The target was a MarR family DNA-binding transcriptional regulator from Actinomycetota, with this sequence: MGTSEERELVGQWRELMTCYNKVACDLDRELQDQHGLGLSEFEALDRLIESGQEKLRMHELAEGMYLSQSAFSRTVARLERAGLVGRSMCMDDRRAMFVKPTDDGRARHAEARDTHRKVLGHHLG

The starting binder was an antibody Fv with these variable domains: VH: QVQLVQSGAEVKKPGASVKVSCKASGYNFLKLDINWVRQAPGQGLEWMGDIDPGDGSTQYDKKFQGRVTMTRDTSISTAYMELSRLRSDDTAVYYCARESELESWPVGMDVWGQGTTVTVSS VL: DIQMTQSPSFLSASVGDRVTITCRASYGNEIDLAWYQQKPEKAPKRLIYAASRLDSGVPSRFSGSGSGTEFTLTISSLQPEDFATYYCQQFVGLSWTFGQGTKLEIK

This is the structural model for those sequences.
Amino acid sequence: MGTSEERELVGQWRELMTCYNKVACDLDRELQDQHGLGLSEFEALDRLIESGQEKLRMHELAEGMYLSQSAFSRTVARLERAGLVGRSMCMDDRRAMFVKPTDDGRARHAEARDTHRKVLGHHLG
Amino acid sequence: QVQLVQSGAEVKKPGASVKVSCKASGYNFLKLDINWVRQAPGQGLEWMGDIDPGDGSTQYDKKFQGRVTMTRDTSISTAYMELSRLRSDDTAVYYCARESELESWPVGMDVWGQGTTVTVSS
Amino acid sequence: DIQMTQSPSFLSASVGDRVTITCRASYGNEIDLAWYQQKPEKAPKRLIYAASRLDSGVPSRFSGSGSGTEFTLTISSLQPEDFATYYCQQFVGLSWTFGQGTKLEIK
């Protein structure tokens, strides 16, 4: 790959990073200010609720989020501390751990979803 | 084989700093947090903090906030803990330990380094 | 702030005895509770995670139970190699807390 192609590739990458960072920053700010949820907390809740399932395996939620292990566990811990999700283990399968939204979690998600979609529409629409 | 190998014993004077290393092998260093735990002579285990080697983010116990810095070098799979403004009551064995997961949730520390003795004396 | 209290702090028992060590937490979930064994001048070794799940290679005489704020580690028939200090540990709110330890000596 030539030096000119390398500069173009790096330029494309930097534009992607800039767009992502602007949108993520606005999402995080608006979600926090209006609903008390960070972006990662909302994304976990949104993925969990929009799955259409009563609950998800913990690893299934983690795989969809593109977070490091500790960032993922912080996200779930904050949601649980806020009373928005619950965790449980399967007694028959010692390796299965589930996460499920609470009624409060569903209510908070419904409110925050509108904010999330509005901010996305502003940047990407 | 999963291993954590720590740097050797240190003797320090009050007011100095110490930096302990923890080299990981046998697994993907980026996937699991490294925790630091110390144990003063004749005392129990005391969690100091952790680092996510993937993004470098850290958490510190309140007792050490402002004096401890945890870092890592991903190119050599090594985590570091630096404790500054040492006092005689910082004399302890310092351990690094790998966090383990169940379904991507932390469930304790399954692999421990051999420990690094730090002695702080005048 | 999670506070962990182990009892007893010190225990003397004979080979073959059934031994129970208790850990009380001010807050927590059994999923987040682990037990460790530490022999003199050695690093701790995890025995149990998620309150009741034995680590690989841990003898079946060790068991854990409990829920809510009270958890137990039981050794059903004490062996000479079980002389050690035992710690409970809990993960809550992004941090780990250890109990103060229980030193088990053999009579």
């Amino acid at each position: 790959m030539g030096t000119s192609e390398e500069r173009e590739l790096v330029g494309q990458w930097r534009e992607l990073m800039t767009c992502y960072n602007k949108v993520a920053c606005d999402l995080d700010r608006e979600l926090q200010d209006q609903h008390g949820l960070g972006l990662s907390e909302f994304e976990a809740l949104d993925r969990l609720i929009e799955s259409g399932q009563e609950k998800l395996r913990m690893h299934e939620l983690a795989e969809g989020m593109y977070l490091s292990q500790s960032a993922f566990s912080r996200t779930v811990a904050r949601l649980e501390r806020a009373g928005l999700v619950g965790r449980s283990m399967c007694m028959d399968d010692r390796r299965a751990m589930f996460v499920k939204p609470t009624d409060d979690g569903r209510a908070r998600h419904a409110e925050a979803r509108d904010t999330h979609r509005k901010v996305l529409g502003h940047h990407l629409g | 084989q999963v291993q954590l190998v720590q740097s050797g014993a240190e003797v320090k004077k009050p007011g100095a700093s110490v930096k302990v290393s923890c080299k990981a092998s046998g697994y993907n260093f980026l996937k699991l947090d490294i925790n630091w735990v110390r144990q003063a002579p004749g005392q129990g285990l005391e969690w100091m903090g952790d680092i996510d080697p993937g993004d470098g983010s850290t958490q510190y116990d309140k007792k050490f906030q402002g004096r401890v810095t945890m870092t890592r070098d991903t190119s050599i799979s090594t985590a570091y803990m630096e404790l500054s403004r040492l006092r005689s009551d910082d004399t302890a064995v310092y351990y690094c330990a790998r966090e383990s997961e169940l379904e991507s949730w932390p469930v304790g520390m399954d692999v421990w380094g051999q420990g690094t003795t730090v002695t702080v004396s005048s | 702030d999670i506070q962990m209290t182990q009892s007893p702090s010190f225990l003397s028992a004979s080979v073959g005895d059934r031994v129970t060590i208790t850990c009380r937490a001010s807050y927590g979930n059994e999923i987040d509770l682990a037990w460790y064994q530490q022999k003199p001048e050695k690093a701790p070794k995890r025995l149990i995670y998620a309150a009741s799940r034995l680590d690989s290679g841990v003898p079946s005489r060790f068991s854990g139970s409990g829920s809510g704020t009270e958890f137990t580690l039981t050794i059903s028939s004490l062996q000479p190699e079980d002389f050690a200090t035992y710690y409970c540990q809990q993960f809550v709110g992004l941090s780990w807390t250890f109990g103060q330890g229980t030193k088990l000596e053999i009579k």

The site covered helical residues of the target, including M58, H59 and a stretch from Q69 to R81, along with strand residues R87 to M89, A96 and M97. Loop residues R57 and R95 added to a surface rich in arginine and methionine. Numbering is sequential along each chain, with no antibody scheme applied. All structures and binding effects here were computed, and none was tested experimentally. Each variant was made from, and compared with, the best design up to that point, called the parent.

The first variant combined heavy-chain S57R and E103K, and predicted affinity fell sharply. In the parent, heavy-chain S57 in CDR-H2 hydrogen-bonded to target R74, while E103 in CDR-H3 formed a salt bridge with target R57 and a hydrogen bond to the backbone of target H59. The variant could not be placed reliably on the target. Both edits put a positive charge where an arginine had been the partner, so repulsion was a plausible cause.

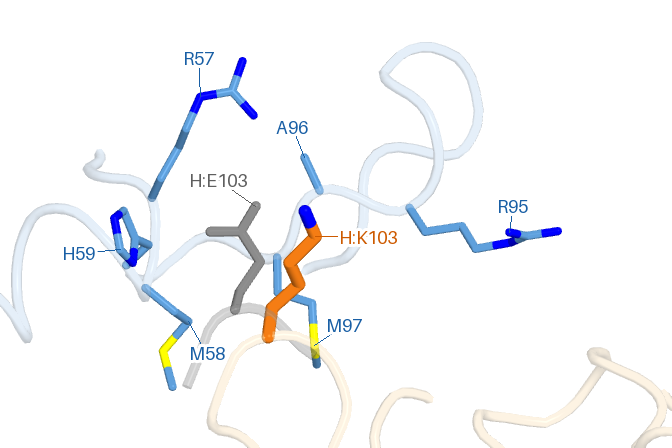
Heavy-chain E103K is shown with the old side chain in gray, the new one in orange and target residues, including R57, H59 and M97, in blue. Each close-up shows one of several predicted models, with close polar atoms joined by dashes; the description keeps to bonds found in a majority of the models.

Heavy-chain E101L with light-chain R53I was predicted to boost binding. Heavy-chain position 101 in CDR-H3 rested against target Q69 both before and after. In CDR-L2, light-chain R53 had hydrogen-bonded to the backbone of target R94, but held a like charge close to that residue. Isoleucine lay against target R94 and R95 instead, and light-chain E30 gained a salt bridge with R94. Relief of repulsion may have helped, although neither edit was tried alone. Both were carried forward.

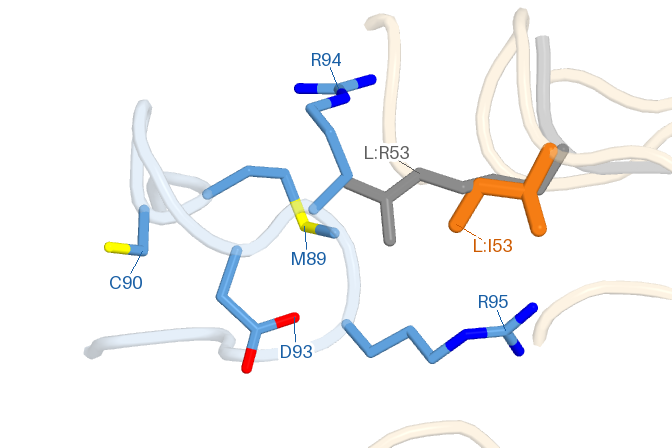
Light-chain R53I is shown near target M89, R94 and R95.

Heavy-chain D55G left predicted affinity essentially unchanged, and the parent was kept. This CDR-H2 aspartate had hydrogen-bonded to target S68, whereas glycine made no lasting contact. The bond from heavy-chain D52 to target S70 and the salt bridge from light-chain E30 also disappeared, suggesting that these polar contacts contributed little overall.

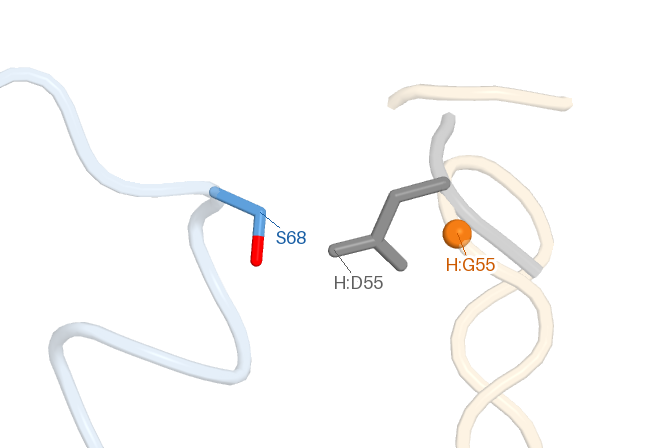
Heavy-chain D55G is shown beside target S68.

With heavy-chain D52T and E103L, the Fv was predicted to bind far more weakly. Threonine in CDR-H2 kept a hydrogen bond to target S70 and exchanged target S68 for R74. Leucine still touched target A96 and M97, but lacked the glutamate's salt bridge to target R57 and its hydrogen bonds with target H59. Losing that polar anchor was a likely cost, though the threonine may have shared the blame.

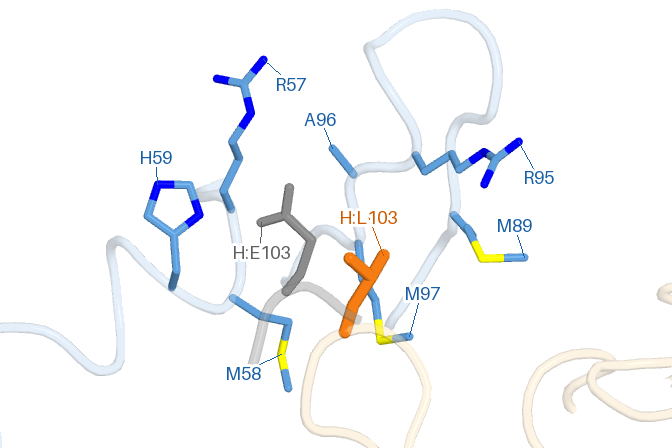
Heavy-chain E103L is shown among target R57, H59, R95, A96 and M97.

Light-chain V92D came out ahead in the prediction and became the parent. The CDR-L3 valine had made no consistent contact, while the aspartate formed a hydrogen bond to target R81 through its backbone. Light-chain N29 also gained a hydrogen bond to target E80, although heavy-chain D52 let go of target S70. An acidic residue probably suited this arginine-rich neighborhood better than a nonpolar one.

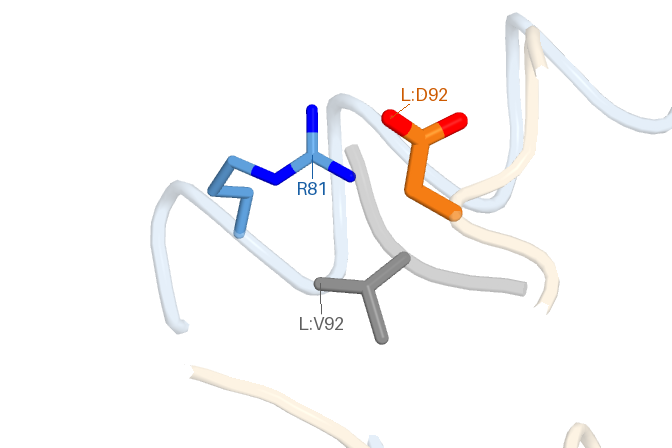
Light-chain V92D is shown beside target R81.

Light-chain N29D and D32P, both in CDR-L1, were together predicted to diminish binding. N29 had hydrogen-bonded to target E80, and D32 had formed a salt bridge with target R87. Their replacements only grazed the target, and neighboring light-chain I31 lost its hold on target R87, S88 and M89. Aspartate may have been repelled by the target's glutamate, and proline may have bent the loop as well as removing a useful charge.

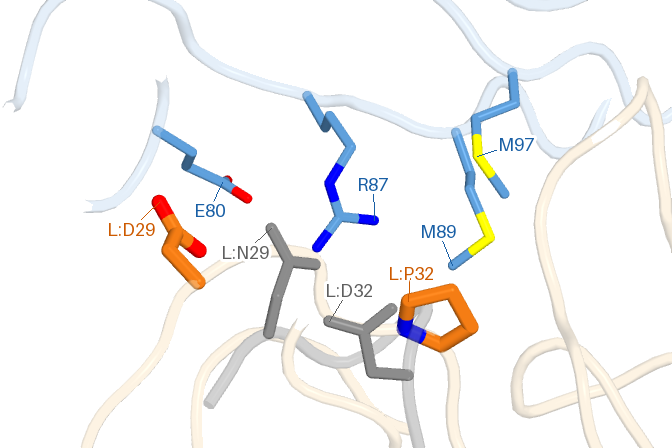
Light-chain N29D and D32P are shown with target E80, R87, M89 and M97.

Heavy-chain S104T was paired with light-chain L94I, and predicted affinity decreased. The CDR-H3 serine had touched target H59 and used its backbone to hydrogen-bond to target Q69. Threonine added contact with target A62 but lost that bond, and the backbone pairing between heavy-chain E103 and target H59 went too. Light-chain position 94 stayed against target R74. Threonine's extra methyl may have nudged CDR-H3 out of place, but its effect was not isolated.

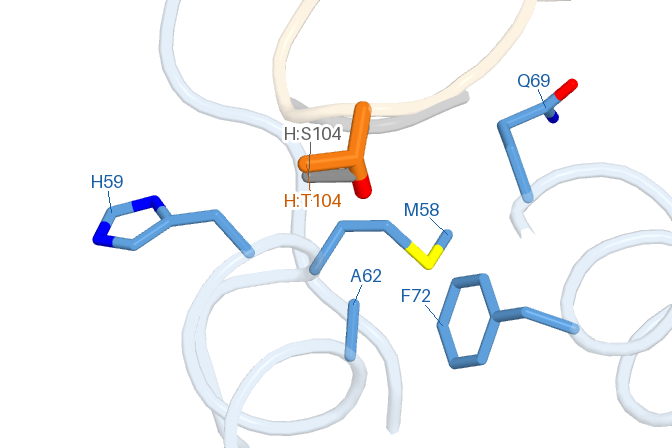
Heavy-chain S104T is shown near target H59, A62 and Q69.

With heavy-chain D33H and E99Y, predicted affinity rose, and both edits joined the parent. D33 in CDR-H1 had hydrogen-bonded to target S70, while histidine only brushed target Q69 and S70. In CDR-H3, tyrosine settled against target Q69, which the glutamate had scarcely reached. Heavy-chain Q59 picked up a hydrogen bond to target S70, and heavy-chain L101 left target Q69. This uncharged patch may have preferred an aromatic surface to carboxylates, which are costly to remove from water, but the credit belonged to the pair.

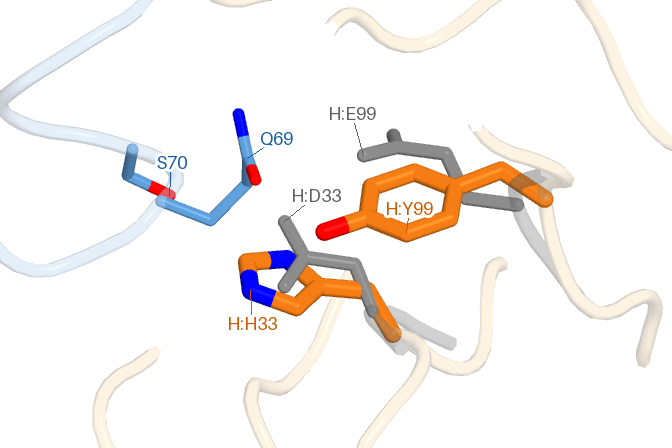
Heavy-chain D33H and E99Y are shown with target Q69 and S70.

Light-chain L94K came out level in the prediction and was not kept. Lysine lay against target R74 much as the CDR-L3 leucine had, and heavy-chain Q59 switched its hydrogen bond from target S70 to R74. Lysine's long hydrocarbon stem may have stood in for leucine while its charge stayed clear.

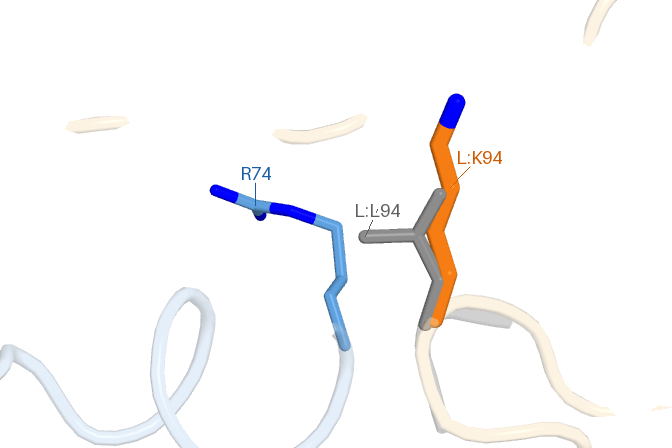
Light-chain L94K is shown beside target R74.

Heavy-chain L102W with E103N made little difference to predicted affinity, so the parent stayed. Tryptophan kept the CDR-H3 leucine's contacts with target M89, R95 and M97 and added A96. Asparagine lost the salt bridge to target R57 but preserved the backbone pairing with target H59. Either the salt bridge was dispensable while that pairing held, or the larger tryptophan made up for its loss.

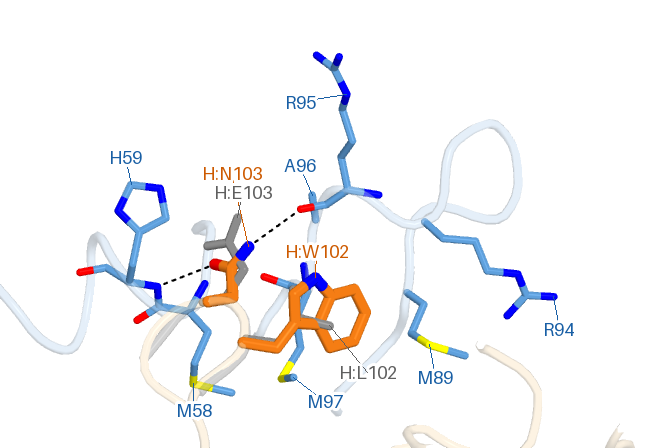
Heavy-chain L102W and E103N are shown among target H59, M89, R95, A96 and M97.

Light-chain D92R was predicted to diminish binding severely. In this parent the aspartate made only marginal contact with target A77, so lost contacts could hardly explain the drop, and the variant had no dependable binding arrangement to inspect. Reversing the charge near target R81 and R87 probably created repulsion, consistent with the earlier predicted benefit of aspartate over valine.

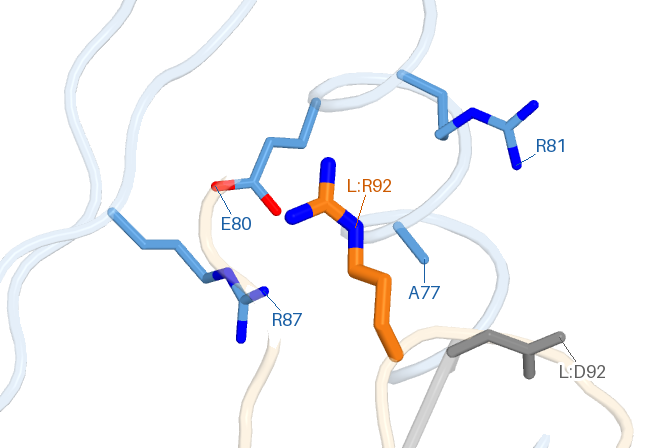
Light-chain D92R is laid onto the parent's pose, with target A77, E80, R81 and R87.

The variant carrying light-chain I53L and G93N came out far behind in the prediction. Leucine reached target R94, where isoleucine had by now only skimmed target M89. In CDR-L3, the glycine backbone had hydrogen-bonded to target S73 and R74. Asparagine bonded to S73 but lost R74, and the backbone pairing of heavy-chain E103 with target H59 broke. A side chain in the glycine's place may have shifted the whole Fv, though an effect of the leucine could not be excluded.

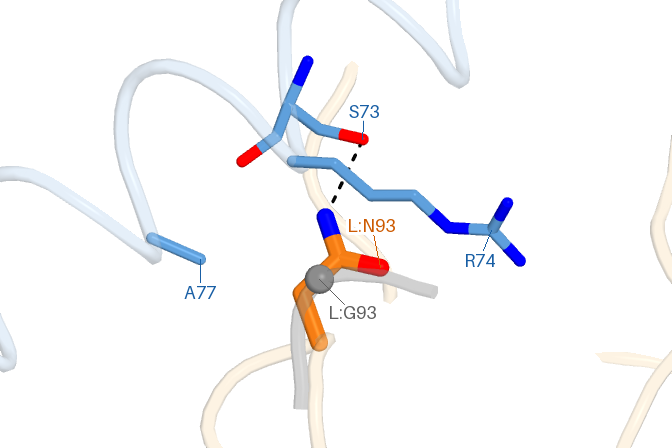
Light-chain G93N is shown with target S73, R74 and A77.

Light-chain Y27G and F91N together brought a large decrease in predicted affinity. The CDR-L1 tyrosine had leaned on target R81 and the CDR-L3 phenylalanine on target S73, and neither replacement held a contact. Heavy-chain E103 again lost its backbone pairing with target H59. New heavy-chain hydrogen bonds to target Q69 and S70 apparently could not compensate for the missing rings.

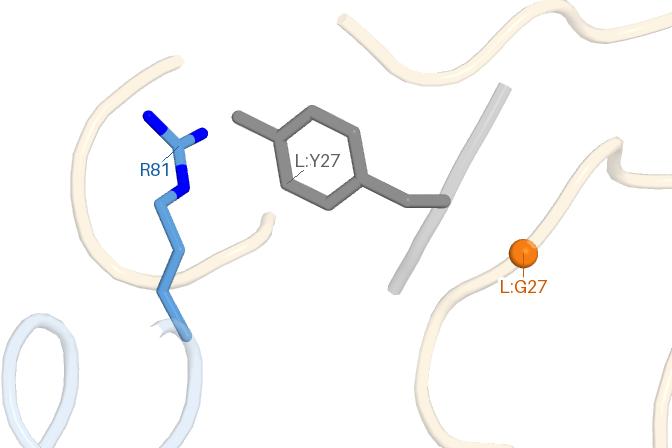
Light-chain Y27G is shown beside target R81.

Heavy-chain W105Q with light-chain D32L was predicted to bind much more weakly. The CDR-H3 tryptophan had spanned target M58, S73, V76, R87 and M97, and the aspartate had paired with the charge of target R87. No convincing complex emerged for the variant. Glutamine was probably too small and polar for that largely hydrophobic patch, and leucine could not form a salt bridge, but their separate costs were unknown.

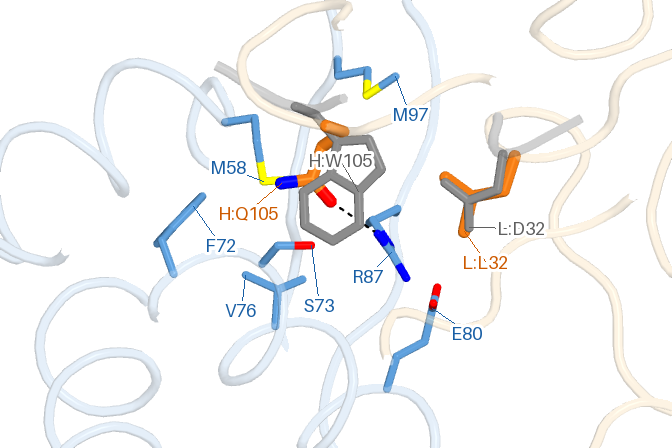
Heavy-chain W105Q and light-chain D32L are shown among target M58, S73, V76, R87 and M97.

With light-chain N29P and I31M, predicted affinity held roughly steady, and neither edit was retained. Proline traded the asparagine's hydrogen bond to target E80 for simple contact, while methionine covered the same target residues as isoleucine: R87, S88, M89 and M97. CDR-L1 seemed to tolerate change when that coverage survived.

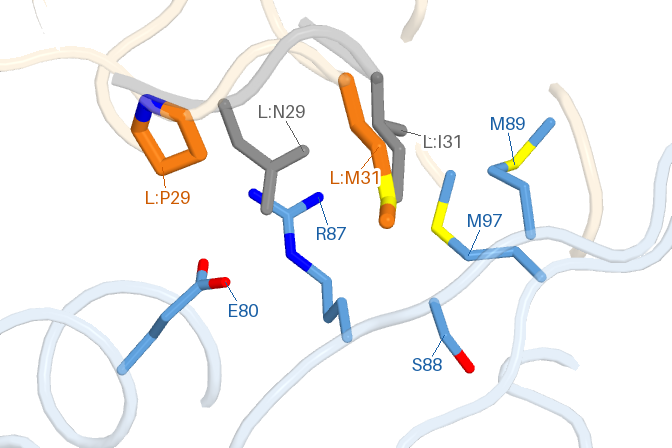
Light-chain N29P and I31M are shown with target E80, R87, S88, M89 and M97.

Light-chain Y49F, a framework edit, was predicted to bind about as tightly as the parent, which stayed in place. Removing the hydroxyl ended a hydrogen bond to target R95 and left the ring just within its reach. Water may have served that arginine about equally well.

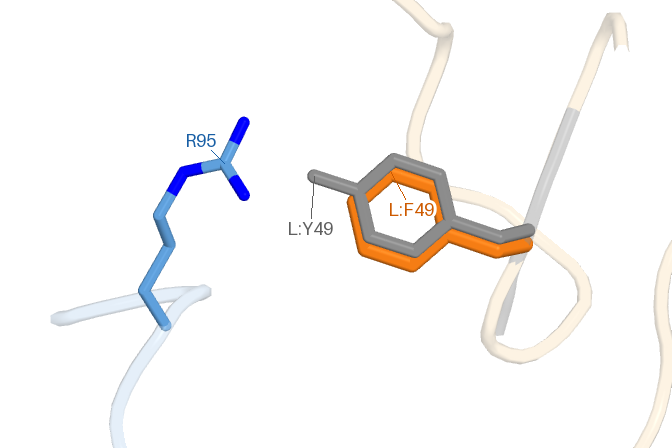
Light-chain Y49F is shown beside target R95.

With heavy-chain E103Y alone, predicted affinity fell. Tyrosine lay against target R95, A96 and M97 and hydrogen-bonded to the R95 backbone, but gave up the glutamate's links to target R57 and H59. Taken with the leucine and asparagine variants, this suggested that holding target H59 mattered more here than adding nonpolar surface.

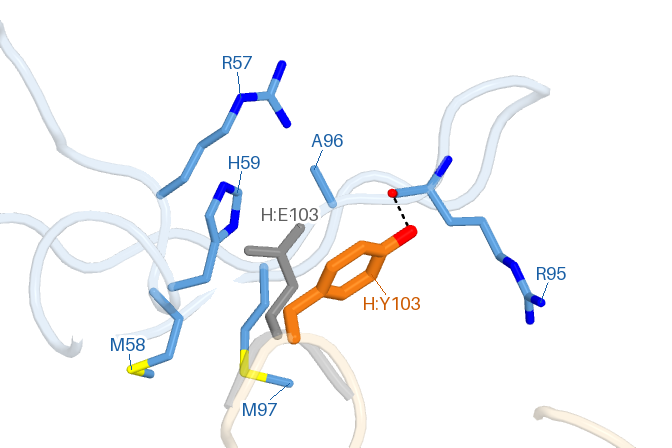
Heavy-chain E103Y is shown among target R57, H59, R95, A96 and M97.

The best design overall carried heavy-chain D33H, E99Y and E101L with light-chain R53I and V92D, and it came out far ahead of the start in the prediction. Its sequences were: VH: QVQLVQSGAEVKKPGASVKVSCKASGYNFLKLHINWVRQAPGQGLEWMGDIDPGDGSTQYDKKFQGRVTMTRDTSISTAYMELSRLRSDDTAVYYCARYSLLESWPVGMDVWGQGTTVTVSS VL: DIQMTQSPSFLSASVGDRVTITCRASYGNEIDLAWYQQKPEKAPKRLIYAASILDSGVPSRFSGSGSGTEFTLTISSLQPEDFATYYCQQFDGLSWTFGQGTKLEIK

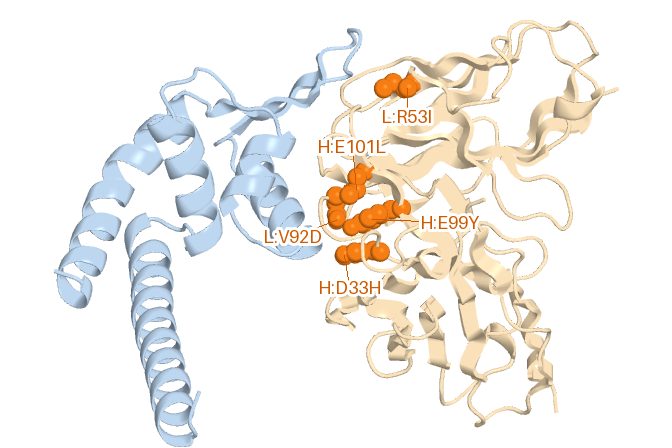
The final complex is shown with the target in pale blue, the binder in pale orange and side chains that differ from the start as orange spheres.

In this confidently modeled complex, CDR-H3 carried much of the interface. The predictions favored large nonpolar or aromatic side chains there: heavy-chain W105 over target M58, V76 and M97, heavy-chain L102 against target M89 and M97, and heavy-chain Y99, introduced alongside H33, on target Q69. Heavy-chain position 103 did best with a residue that kept the backbone pairing with target H59, either glutamate or, beside W102, asparagine. A small serine next door appeared to help preserve that fit.

On the light chain, the predictions favored aspartate at 92, along with designs that kept D32 opposite target R87, aromatic rings at 27 and 91, a hydrophobic residue at 31, isoleucine at 53 and glycine at 93. Apart from position 92, those preferences rested on paired edits. Heavy-chain 55 and light-chain 49 and 94 each tolerated a substitution. The changes to avoid, by these predictions, were positive charges aimed at the target's arginines, loss of the contacting aromatic rings, and added bulk where the two backbones met.